# Editing an antibody Fv against a HEAT repeat protein

The target was a HEAT repeat domain-containing protein from a Gemmatimonadota bacterium, possibly a single domain of it.

Target sequence: MSRAFIKEDHDEPTPKYQLPDPESSYYKEAAAWALIQGADQGDSRSAELATSYRWGDPTLASCVLSILKEAETSGEDRVAQLARRFLKATRQSESP

Starting Fv, with VH and VL each numbered sequentially: VH: QVQLQQSRAELARPGASVKMSCKASGYTFAGNFMQWVKQRPGQALEWIGYIDMDDGEIKNNQKFKDKATLTADKSSSTAYMQLSSLTSDDSAVYYCAREDFLTEYWGQGTTLTVSS VL: DIVLTQSPAILSVTPGDSVSLSCRASQSVSEALHWYQQRSHESPRLLITYENTLASGIPSRFSGNGSGTDFTLNINSVETEDFGMYFCQQRLGNPYTFGGGTKLEIK

Folding the sequences together gives this model.
């Protein structure tokens, strides 16, 4: 018996991004990963809508920096590339 | 190993222009910003601006908008800063710095002296 | 411009002491606060990026903490090569701005 012995019907699709409660202390980290995942799949818009963060939001910078550091250590080149693109975008915000 | 070599010290008269260079050698990283920073003796550092070495995009400190012009030659991995309409307030050491989020490399500085 | 106020201006210590340097921003800079060391006659050197991440090659006796407007650089067991100037920088607002510095000197 697979984990699917409780069958999901067609009116509740699996969420594209696995996000905790927005009040969770883990939400920013999960949102940063969801934004990286969406960009990797060519669908940044869906990740922005799901997380309520825009690509390059500076408040995620430390989370994305941690993703970059881990990706470089583990040789995840695509993740590292996307993390650098996010961090670059945090520097392109306009001055007041 | 990345190294930044800046051009030699400059002596200029008020009203002149100078163009400094900052040549990067070693590995090239995508998304790198070349920053420029001013330091007068005994004073804090002032950020002038940056140029993106990949696509040429520039962000300037408005204080330096009409003073400093940032350019880059990607094929030679060289950034340039031209300072115009020099005054004695422009006398300082000017640094270039190449940022890559987890690392940062600084040139040795170029001293500019503006005197009559 | 976002003003960064560093304190104290001068900190006199004996090698082996542990110290904390303060940086206060005039408005929130989120996590975009960085720390630099500048020894006499040298270029600045990045120590800490994004408030608490060690830059590559920086010894673990350096650490950073804080958020928003109040930031601290910690140096556990100061070594003789640590004497010099320390600057904070914010990279959220345009222009990027530096603090006035703290001089760490031998007592």
């Amino acid at each position: 018996m697979s984990r699917a012995f409780i069958k999901e019907d067609h009116d509740e699709p699996t969420p594209k991004y696995q996000l905790p409660d927005p009040e969770s202390s883990y939400y920013k980290e999960a949102a940063a990963w969801a934004l990286i995942q969406g960009a990797d799949q060519g669908d940044s818009r869906s990740a922005e809508l799901a997380t309520s963060y825009r690509w390059g939001d500076p408040t995620l910078a430390s989370c994305v920096l941690s993703i970059l550091k881990e990706a470089e250590t583990s040789g995840e080149d695509r993740v590292a590339q996307l993390a650098r693109r996010f961090l670059k975008a945090t520097r392109q915000s306009e001055s007041p | 190993q990345v190294q930044l070599q800046q051009s030699r010290a400059e002596l200029a008269r008020p009203g002149a222009s100078v163009k400094m260079s900052c040549k990067a050698s070693g590995y090239t990283f995508a998304g790198n910003f070349m920053q420029w920073v001013k330091q007068r003796p005994g004073q804090a550092l002032e950020w002038i601006g940056y140029i993106d070495m990949d696509d040429g995009e520039i962000k300037n400190n408005q204080k330096f908008k009409d003073k400093a012009t940032l350019t880059a030659d990607k094929s030679s991995s060289t950034a340039y800063m031209q300072l115009s309409s020099l005054t004695s307030d422009d006398s300082a050491v000017y640094y270039c710095a190449r940022e890559d989020f987890l690392t940062e490399y600084w040139g040795q500085g170029t001293t500019l002296t503006v005197s009559s | 411009d976002i003003v960064l106020t560093q304190s104290p201006a001068i900190l006199s210590v004996t090698p082996g002491d542990s110290v904390s340097l303060s940086c206060r921003a005039s408005q929130s800079v989120s996590e975009a606060l960085h720390w630099y060391q500048q020894r006499s006659h040298e270029s600045p050197r990045l120590l800490i990026t994004y408030e608490n991440t060690l830059a590559s090659g920086i010894p673990s006796r350096f650490s950073g903490n804080g958020s928003g407007t109040d930031f601290t650089l910690n140096i556990n067991s100061v070594e003789t090569e640590d004497f010099g100037m320390y600057f904070c920088q914010q990279r959220l607002g345009n222009p990027y701005t530096f603090g006035g510095g703290t001089k760490l000197e031998i007592k």

All structures and outcomes here were computed, and none was confirmed by experiment.

## Round 1: VH Asp55Tyr

VH Asp55Tyr, in CDR-H2, was predicted to be neutral. The aspartate had formed a salt bridge with target Lys88, whereas the tyrosine found no lasting partner. Elsewhere, VL Tyr96 began to pack against target Arg91. That gain may have offset the loss, or the bridge may have been dispensable because VH Asp52 also paired with Lys88. The starting design remained the running best.

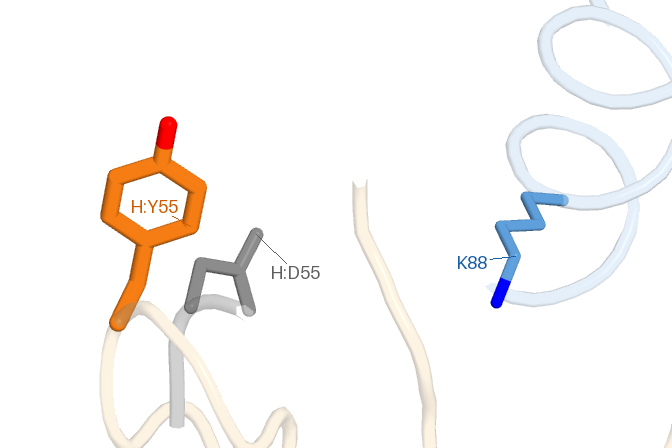
VH Asp55Tyr beside target Lys88, with the old side chain in gray, the new one in orange and the target in blue. The close-ups each come from a single predicted structure, whose polar contacts are dashed; the text counts only contacts that most of the models share.

## Round 2: VH Phe101His

VH Phe101His was predicted to impair binding severely. In CDR-H3, the phenylalanine had rested against target Leu87, Lys88 and Arg91. With histidine, the complex could not be modelled reliably, so there were no new contacts to compare. Lysine and arginine have long hydrocarbon stems, and together with a leucine they probably offered a greasy surface that suited a phenyl ring better than a smaller, polar imidazole. Phe101 was kept.

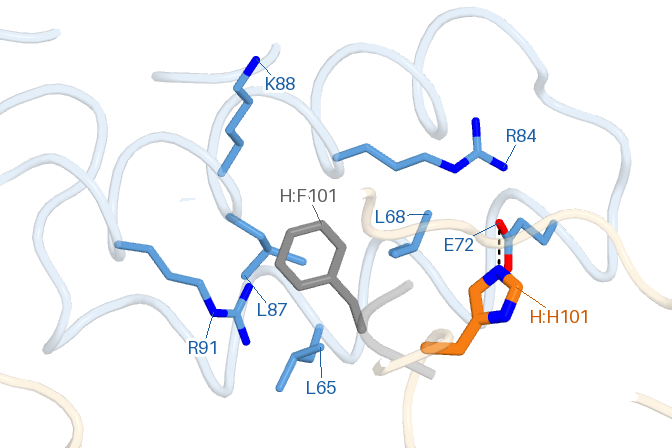
VH Phe101His with nearby target residues, including Leu87, Lys88 and Arg91.

## Round 3: VH Phe101Glu

VH Phe101Glu scored below the running best and was dropped. The glutamate packed against target Leu68 and Leu87 and formed a salt bridge with Arg91, but lacked the ring's contact with Lys88. VL Tyr50 also reached target Leu87, while VH Glu57 lost its hydrogen bond to target Gln92. Charge pairing may explain why glutamate fared less poorly than histidine, although it apparently could not repay the cost of putting a carboxylate among leucines.

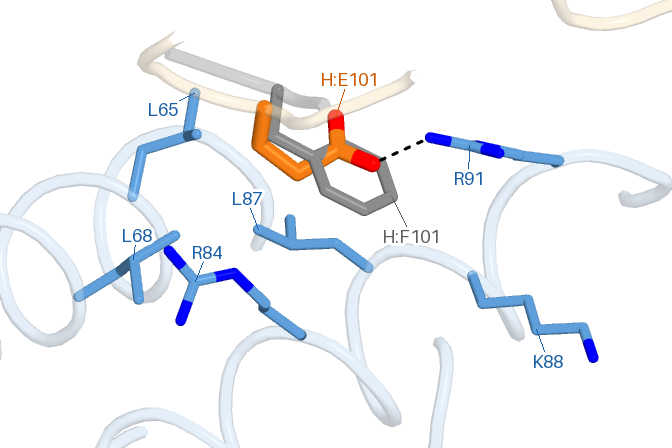
VH Phe101Glu among target residues including Leu68, Leu87 and Arg91.

## Round 4: VH Phe101Leu and VL Tyr50Glu

Together, VH Phe101Leu and VL Tyr50Glu were predicted to be strongly deleterious. Besides removing the CDR-H3 ring, the pair replaced a CDR-L2 tyrosine that had packed against target Ala61 and Leu65 and hydrogen-bonded to Arg91. No trustworthy arrangement of the complex emerged. Leucine may have been too small, or glutamate too polar for that hydrophobic patch, but the effects could not be separated. Neither edit was retained.

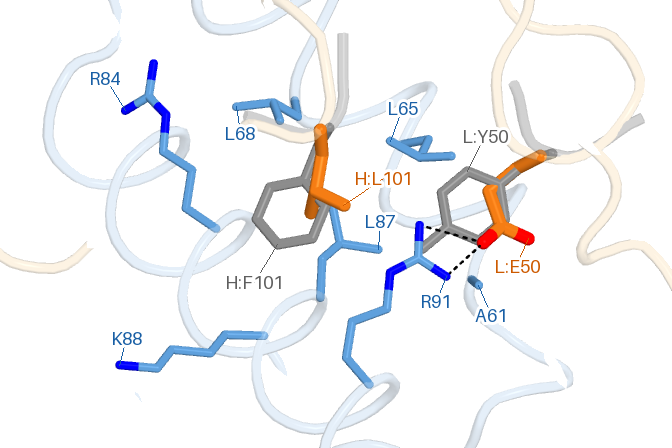
VH Phe101Leu and VL Tyr50Glu with target residues including Ala61, Leu65, Leu87, Lys88 and Arg91.

## Round 5: VH Gly31Gln and VH Glu57Val

VH Gly31Gln with VH Glu57Val scored about level with the running best. Gly31, in CDR-H1, had only grazed target Lys88, and Glu57, in CDR-H2, had hydrogen-bonded to target Gln92. Neither replacement made a persistent contact. The Gln92 bond therefore seemed to be worth little, as is common for polar contacts that compete with water. The running best was unchanged.

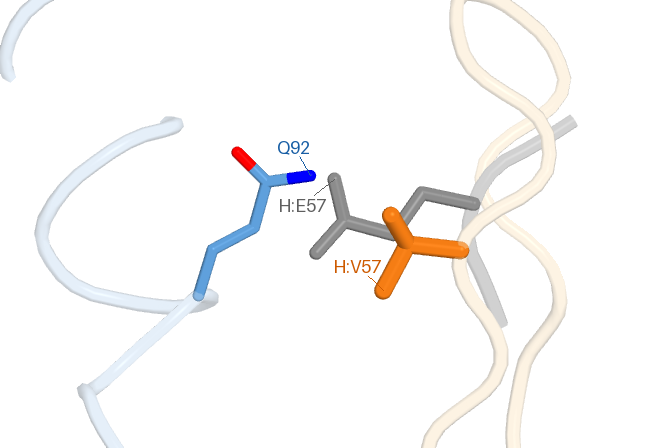
VH Glu57Val next to target Gln92.

## Round 6: VH Leu102Phe and VL Tyr50Val

The combination of VH Leu102Phe and VL Tyr50Val was disfavored by the calculation. In CDR-H3, phenylalanine touched target Leu65, Leu68 and Lys69, just as leucine had. The valine packed against target Ala61 and Ser62, without the tyrosine's Leu65 contact or Arg91 hydrogen bond. VL Glu31 gained a salt bridge to target Lys28, while VH Asp100 lost one to target Arg84.

Thinner coverage of Leu65 or crowding by the new ring could each have been responsible. Both edits were discarded.

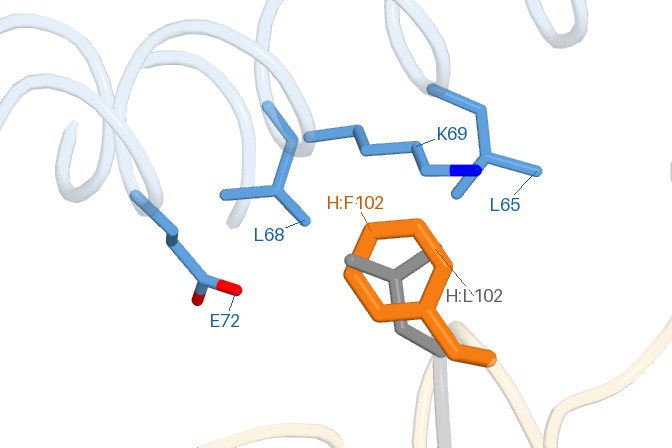
VH Leu102Phe against target Leu65, Leu68, Lys69 and Glu72.

## Round 7: VH Leu102Ile

VH Leu102Ile was predicted to improve binding and became the running best. Isoleucine kept the packing against target Leu68 and Lys69, though at this stage not Leu65. VH Glu57 gained a salt bridge to target Lys88, VH Asp100 packed against target Arg84, and VL Tyr50 lost its hydrogen bond to target Arg91.

Isoleucine is about as hydrophobic as leucine but branches closer to the backbone. The benefit may thus have come from shape, with CDR-H3 settling a little differently against the target helices.

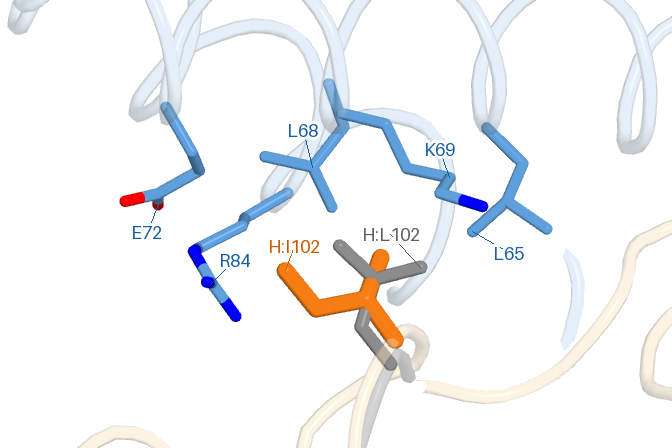
VH Leu102Ile with target Leu65, Leu68, Lys69, Glu72 and Arg84.

## Round 8: VH Phe101Asn

VH Phe101Asn was predicted to destabilize the complex greatly and was set aside. The ring's packing against target Leu87, Lys88 and Arg91 gave way to a model too uncertain to interpret. Asparagine is small and polar, with no charge to pair with Arg91. Taken with the earlier substitutions, this suggested that the site needed a broad nonpolar face.

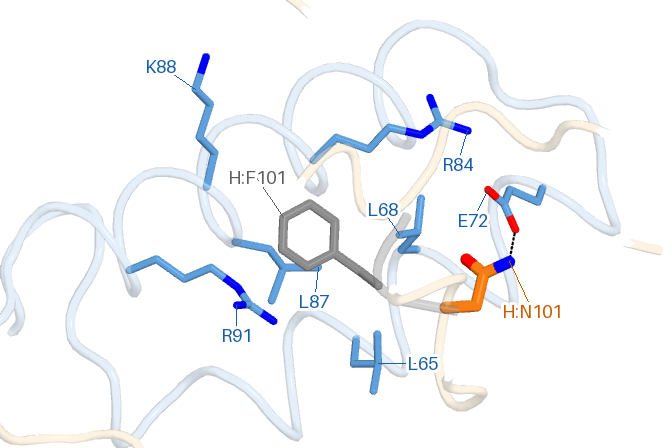
VH Phe101Asn with surrounding target residues, including Leu87, Lys88 and Arg91.

## Round 9: VL Gly93Pro

VL Gly93Pro, in CDR-L3, was predicted to be deleterious. The glycine had made no regular contact, and the proline merely brushed target Glu94 and Ser95 near the C-terminus. The losses appeared on the other chain: VH Glu57 gave up its salt bridge to target Lys88, and VH Asp100 its packing and backbone hydrogen bond with target Arg84. Proline restricts the backbone far more than glycine, so it may have reshaped the loop and shifted the whole Fv. Gly93 stayed.

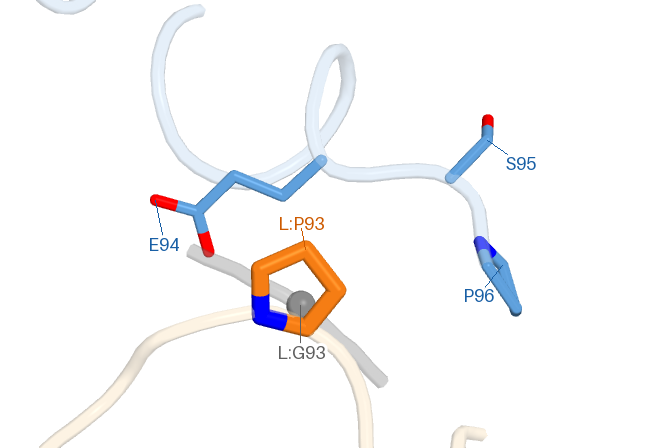
VL Gly93Pro near target Glu94, Ser95 and Pro96.

## Round 10: VH Glu99Arg and VL Thr53Asn

VH Glu99Arg plus VL Thr53Asn scored far below the running best, and neither was carried forward. Glu99, in CDR-H3, had formed a salt bridge with target Arg91, while Thr53, in CDR-L2, had packed against target Leu65 and Lys69. The variant could not be placed on the target with any certainty. Setting an arginine opposite Arg91 was the likelier culprit, since it would turn attraction into repulsion, but neither edit was tested alone.

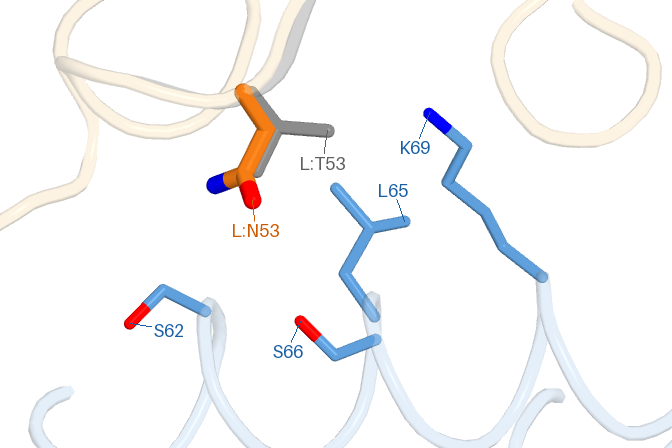
VL Thr53Asn, overlaid on the earlier design's pose, with target Ser62, Leu65, Ser66 and Lys69.

## Round 11: VL Thr53His

VL Thr53His was predicted to stabilize the complex and joined VH Ile102 in the running best. Where threonine had touched target Leu65 and Lys69, histidine packed against Ser62, Leu65 and Ser66 and hydrogen-bonded to both the backbone and side chain of Ser62. A flat ring with polar nitrogens plausibly suited this mix of serines and leucine.

The gain came despite the loss of VL Glu31's hydrogen bond to target Ser62, VH Glu57's salt bridge to target Lys88 and VH Asp100's packing against target Arg84.

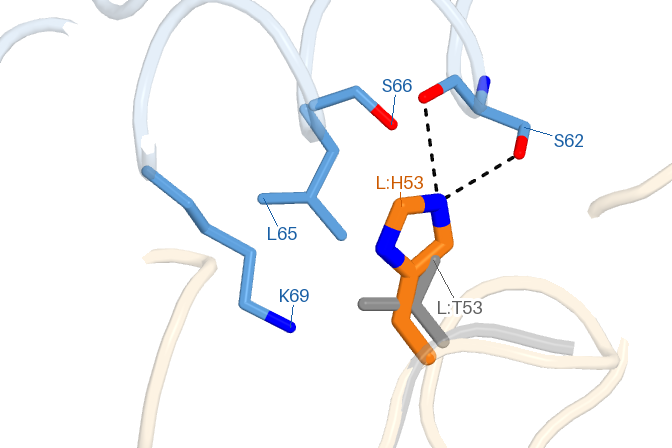
VL Thr53His alongside target Ser62, Leu65, Ser66 and Lys69.

## Round 12: VH Ala30Pro and VL Ser30Leu

The calculation favored VH Ala30Pro together with VL Ser30Leu, and both entered the running best. VH position 30, in CDR-H1, had no sustained contact before or after. In CDR-L1, the serine had only skimmed target Pro58 and Thr59, whereas leucine packed against Pro58. Covering that nonpolar ring was the visible explanation, though the new VH proline could also have helped by stiffening its loop.

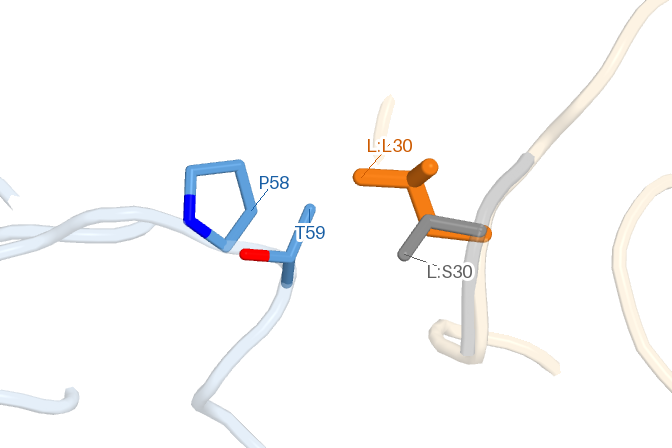
VL Ser30Leu beside target Pro58 and Thr59.

## Round 13: VH Phe33Tyr

VH Phe33Tyr was predicted to leave binding essentially unchanged. The CDR-H1 phenylalanine had packed against target Lys88 and Arg91, and tyrosine retained only the Arg91 contact. Either aromatic ring apparently served beside the arginine, and the added hydroxyl found no partner on the target. Phe33 stayed in place.

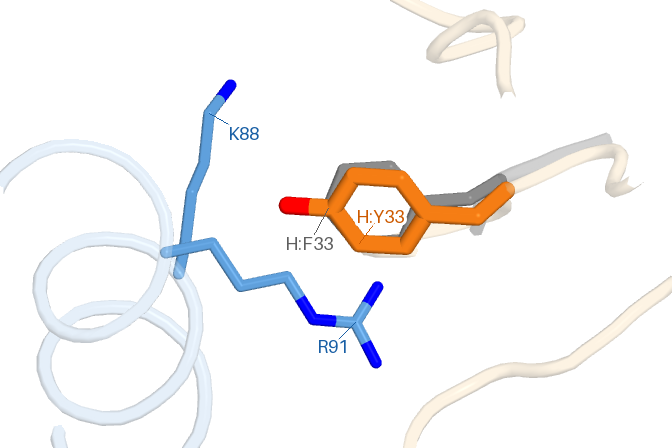
VH Phe33Tyr with target Lys88 and Arg91.

## Round 14: VL Leu30Gly and VL Glu31Asp

VL Leu30Gly combined with VL Glu31Asp, both in CDR-L1, was predicted to impair binding. Glycine gave up the leucine's packing against target Pro58. Glu31 had formed a salt bridge with target Lys28 and packed against Ser62, but the shorter aspartate only grazed Pro58 and Ser62. Both edits drew side chains back from the target, so this round alone could not assign the cost. The pair was rejected.

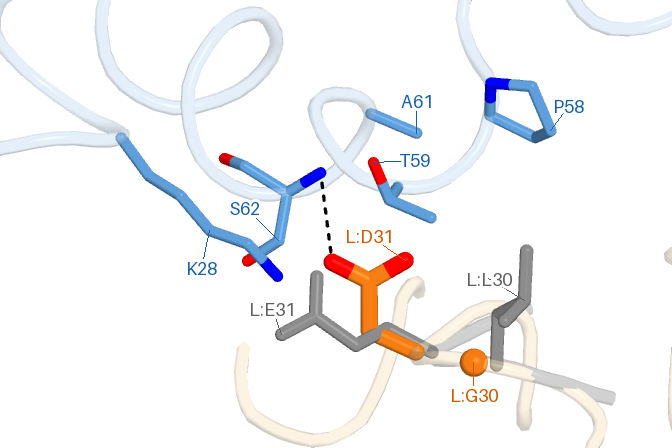
VL Leu30Gly and VL Glu31Asp with target Lys28, Pro58, Thr59, Ala61 and Ser62.

## Round 15: VH Gly31Asn

VH Gly31Asn scored much the same as the running best and was not adopted. The CDR-H1 glycine had no stable contact in this design, and asparagine came only into glancing contact with target Arg84, Arg85 and Lys88. As with glutamine in round 5, a neutral polar side chain seemed to be tolerated here without adding anything.

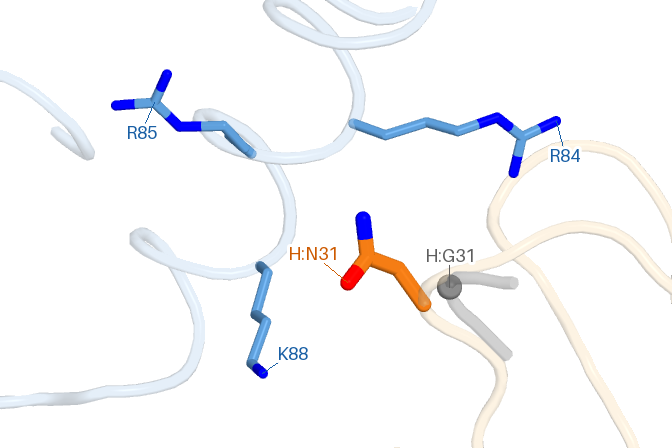
VH Gly31Asn near target Arg84, Arg85 and Lys88.

## Round 16: VL Ala32Leu and VL Ala55Met

VL Ala32Leu with VL Ala55Met was predicted to be beneficial, making a new running best. Neither alanine had engaged the target. Leu32, in CDR-L1, now packed against target Pro58, while Met55, in CDR-L2, made no lasting contact, and neighboring VL Leu54 lost a backbone hydrogen bond to target Lys69. Fuller burial of Pro58 was the simplest reading, although an indirect contribution from methionine could not be excluded.

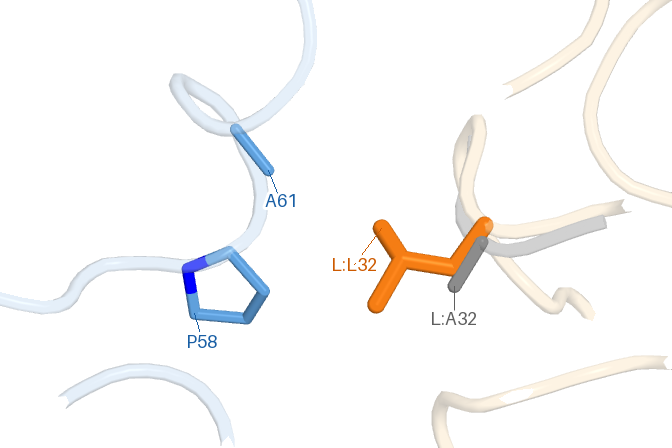
VL Ala32Leu with target Pro58 and Ala61.

## Round 17: VL Glu31Asp

On its own, VL Glu31Asp was predicted to be neutral, and Glu31 was kept. The aspartate lost the salt bridge to target Lys28, and packing against Ser62 dwindled to a light touch. Those contacts therefore appeared expendable. This pointed to the removal of VL Leu30 as the main cost in round 14, with the caveat that the background now also held VL Leu32 and Met55.

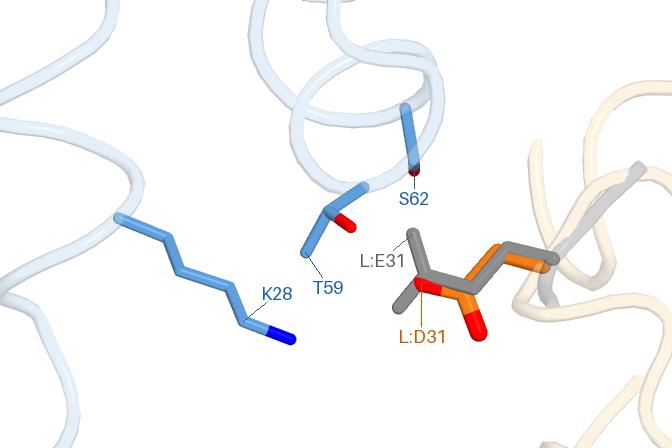
VL Glu31Asp with target Lys28, Thr59 and Ser62.

## The final design and what the target wants

The best design overall came from round 16. It carried VH Ala30Pro and Leu102Ile, plus VL Ser30Leu, Ala32Leu, Thr53His and Ala55Met. It scored far above the starting Fv, and its interface was predicted with confidence.

Final sequence: VH: QVQLQQSRAELARPGASVKMSCKASGYTFPGNFMQWVKQRPGQALEWIGYIDMDDGEIKNNQKFKDKATLTADKSSSTAYMQLSSLTSDDSAVYYCAREDFITEYWGQGTTLTVSS VL: DIVLTQSPAILSVTPGDSVSLSCRASQSVLELLHWYQQRSHESPRLLITYENHLMSGIPSRFSGNGSGTDFTLNINSVETEDFGMYFCQQRLGNPYTFGGGTKLEIK

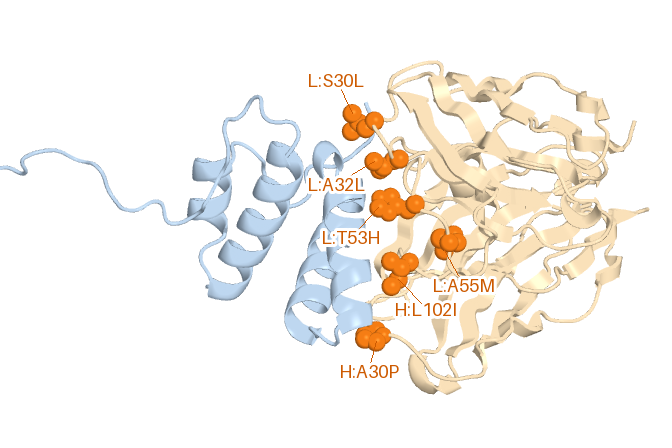
The whole final complex, with the target in pale blue, the Fv in pale orange and the side chains that differ from the start as orange spheres.

On the target helix bearing Arg84, Leu87, Lys88 and Arg91, the predictions favored aromatic packing surrounded by acids. VH Phe101 was the clearest requirement, while VH position 33 accepted phenylalanine or tyrosine. VH Glu99, Asp100 and Asp52 paired with target Arg91, Arg84 and Lys88 respectively, though none was tested in isolation.

Along target residues 58 to 72, the predictions favored close-fitting, mostly hydrophobic side chains. VH Ile102 finally lay against target Leu65, Leu68, Lys69 and Glu72, and VL Tyr50 covered target Ala61, Ser62 and Leu65. VL His53 supplied both packing and hydrogen bonds around target Ser62, while leucines at VL positions 30, 32 and 92 gathered around target Pro58.

The calculations argued against polar residues at VH 101 and proline at VL 93. With less certainty, since these were paired edits, they also argued against a positive charge at VH 99, replacing VL Tyr50 and stripping away VL Leu30. The polar contacts of VH Asp55, VH Glu57 and VL Glu31 could be lost at little predicted cost.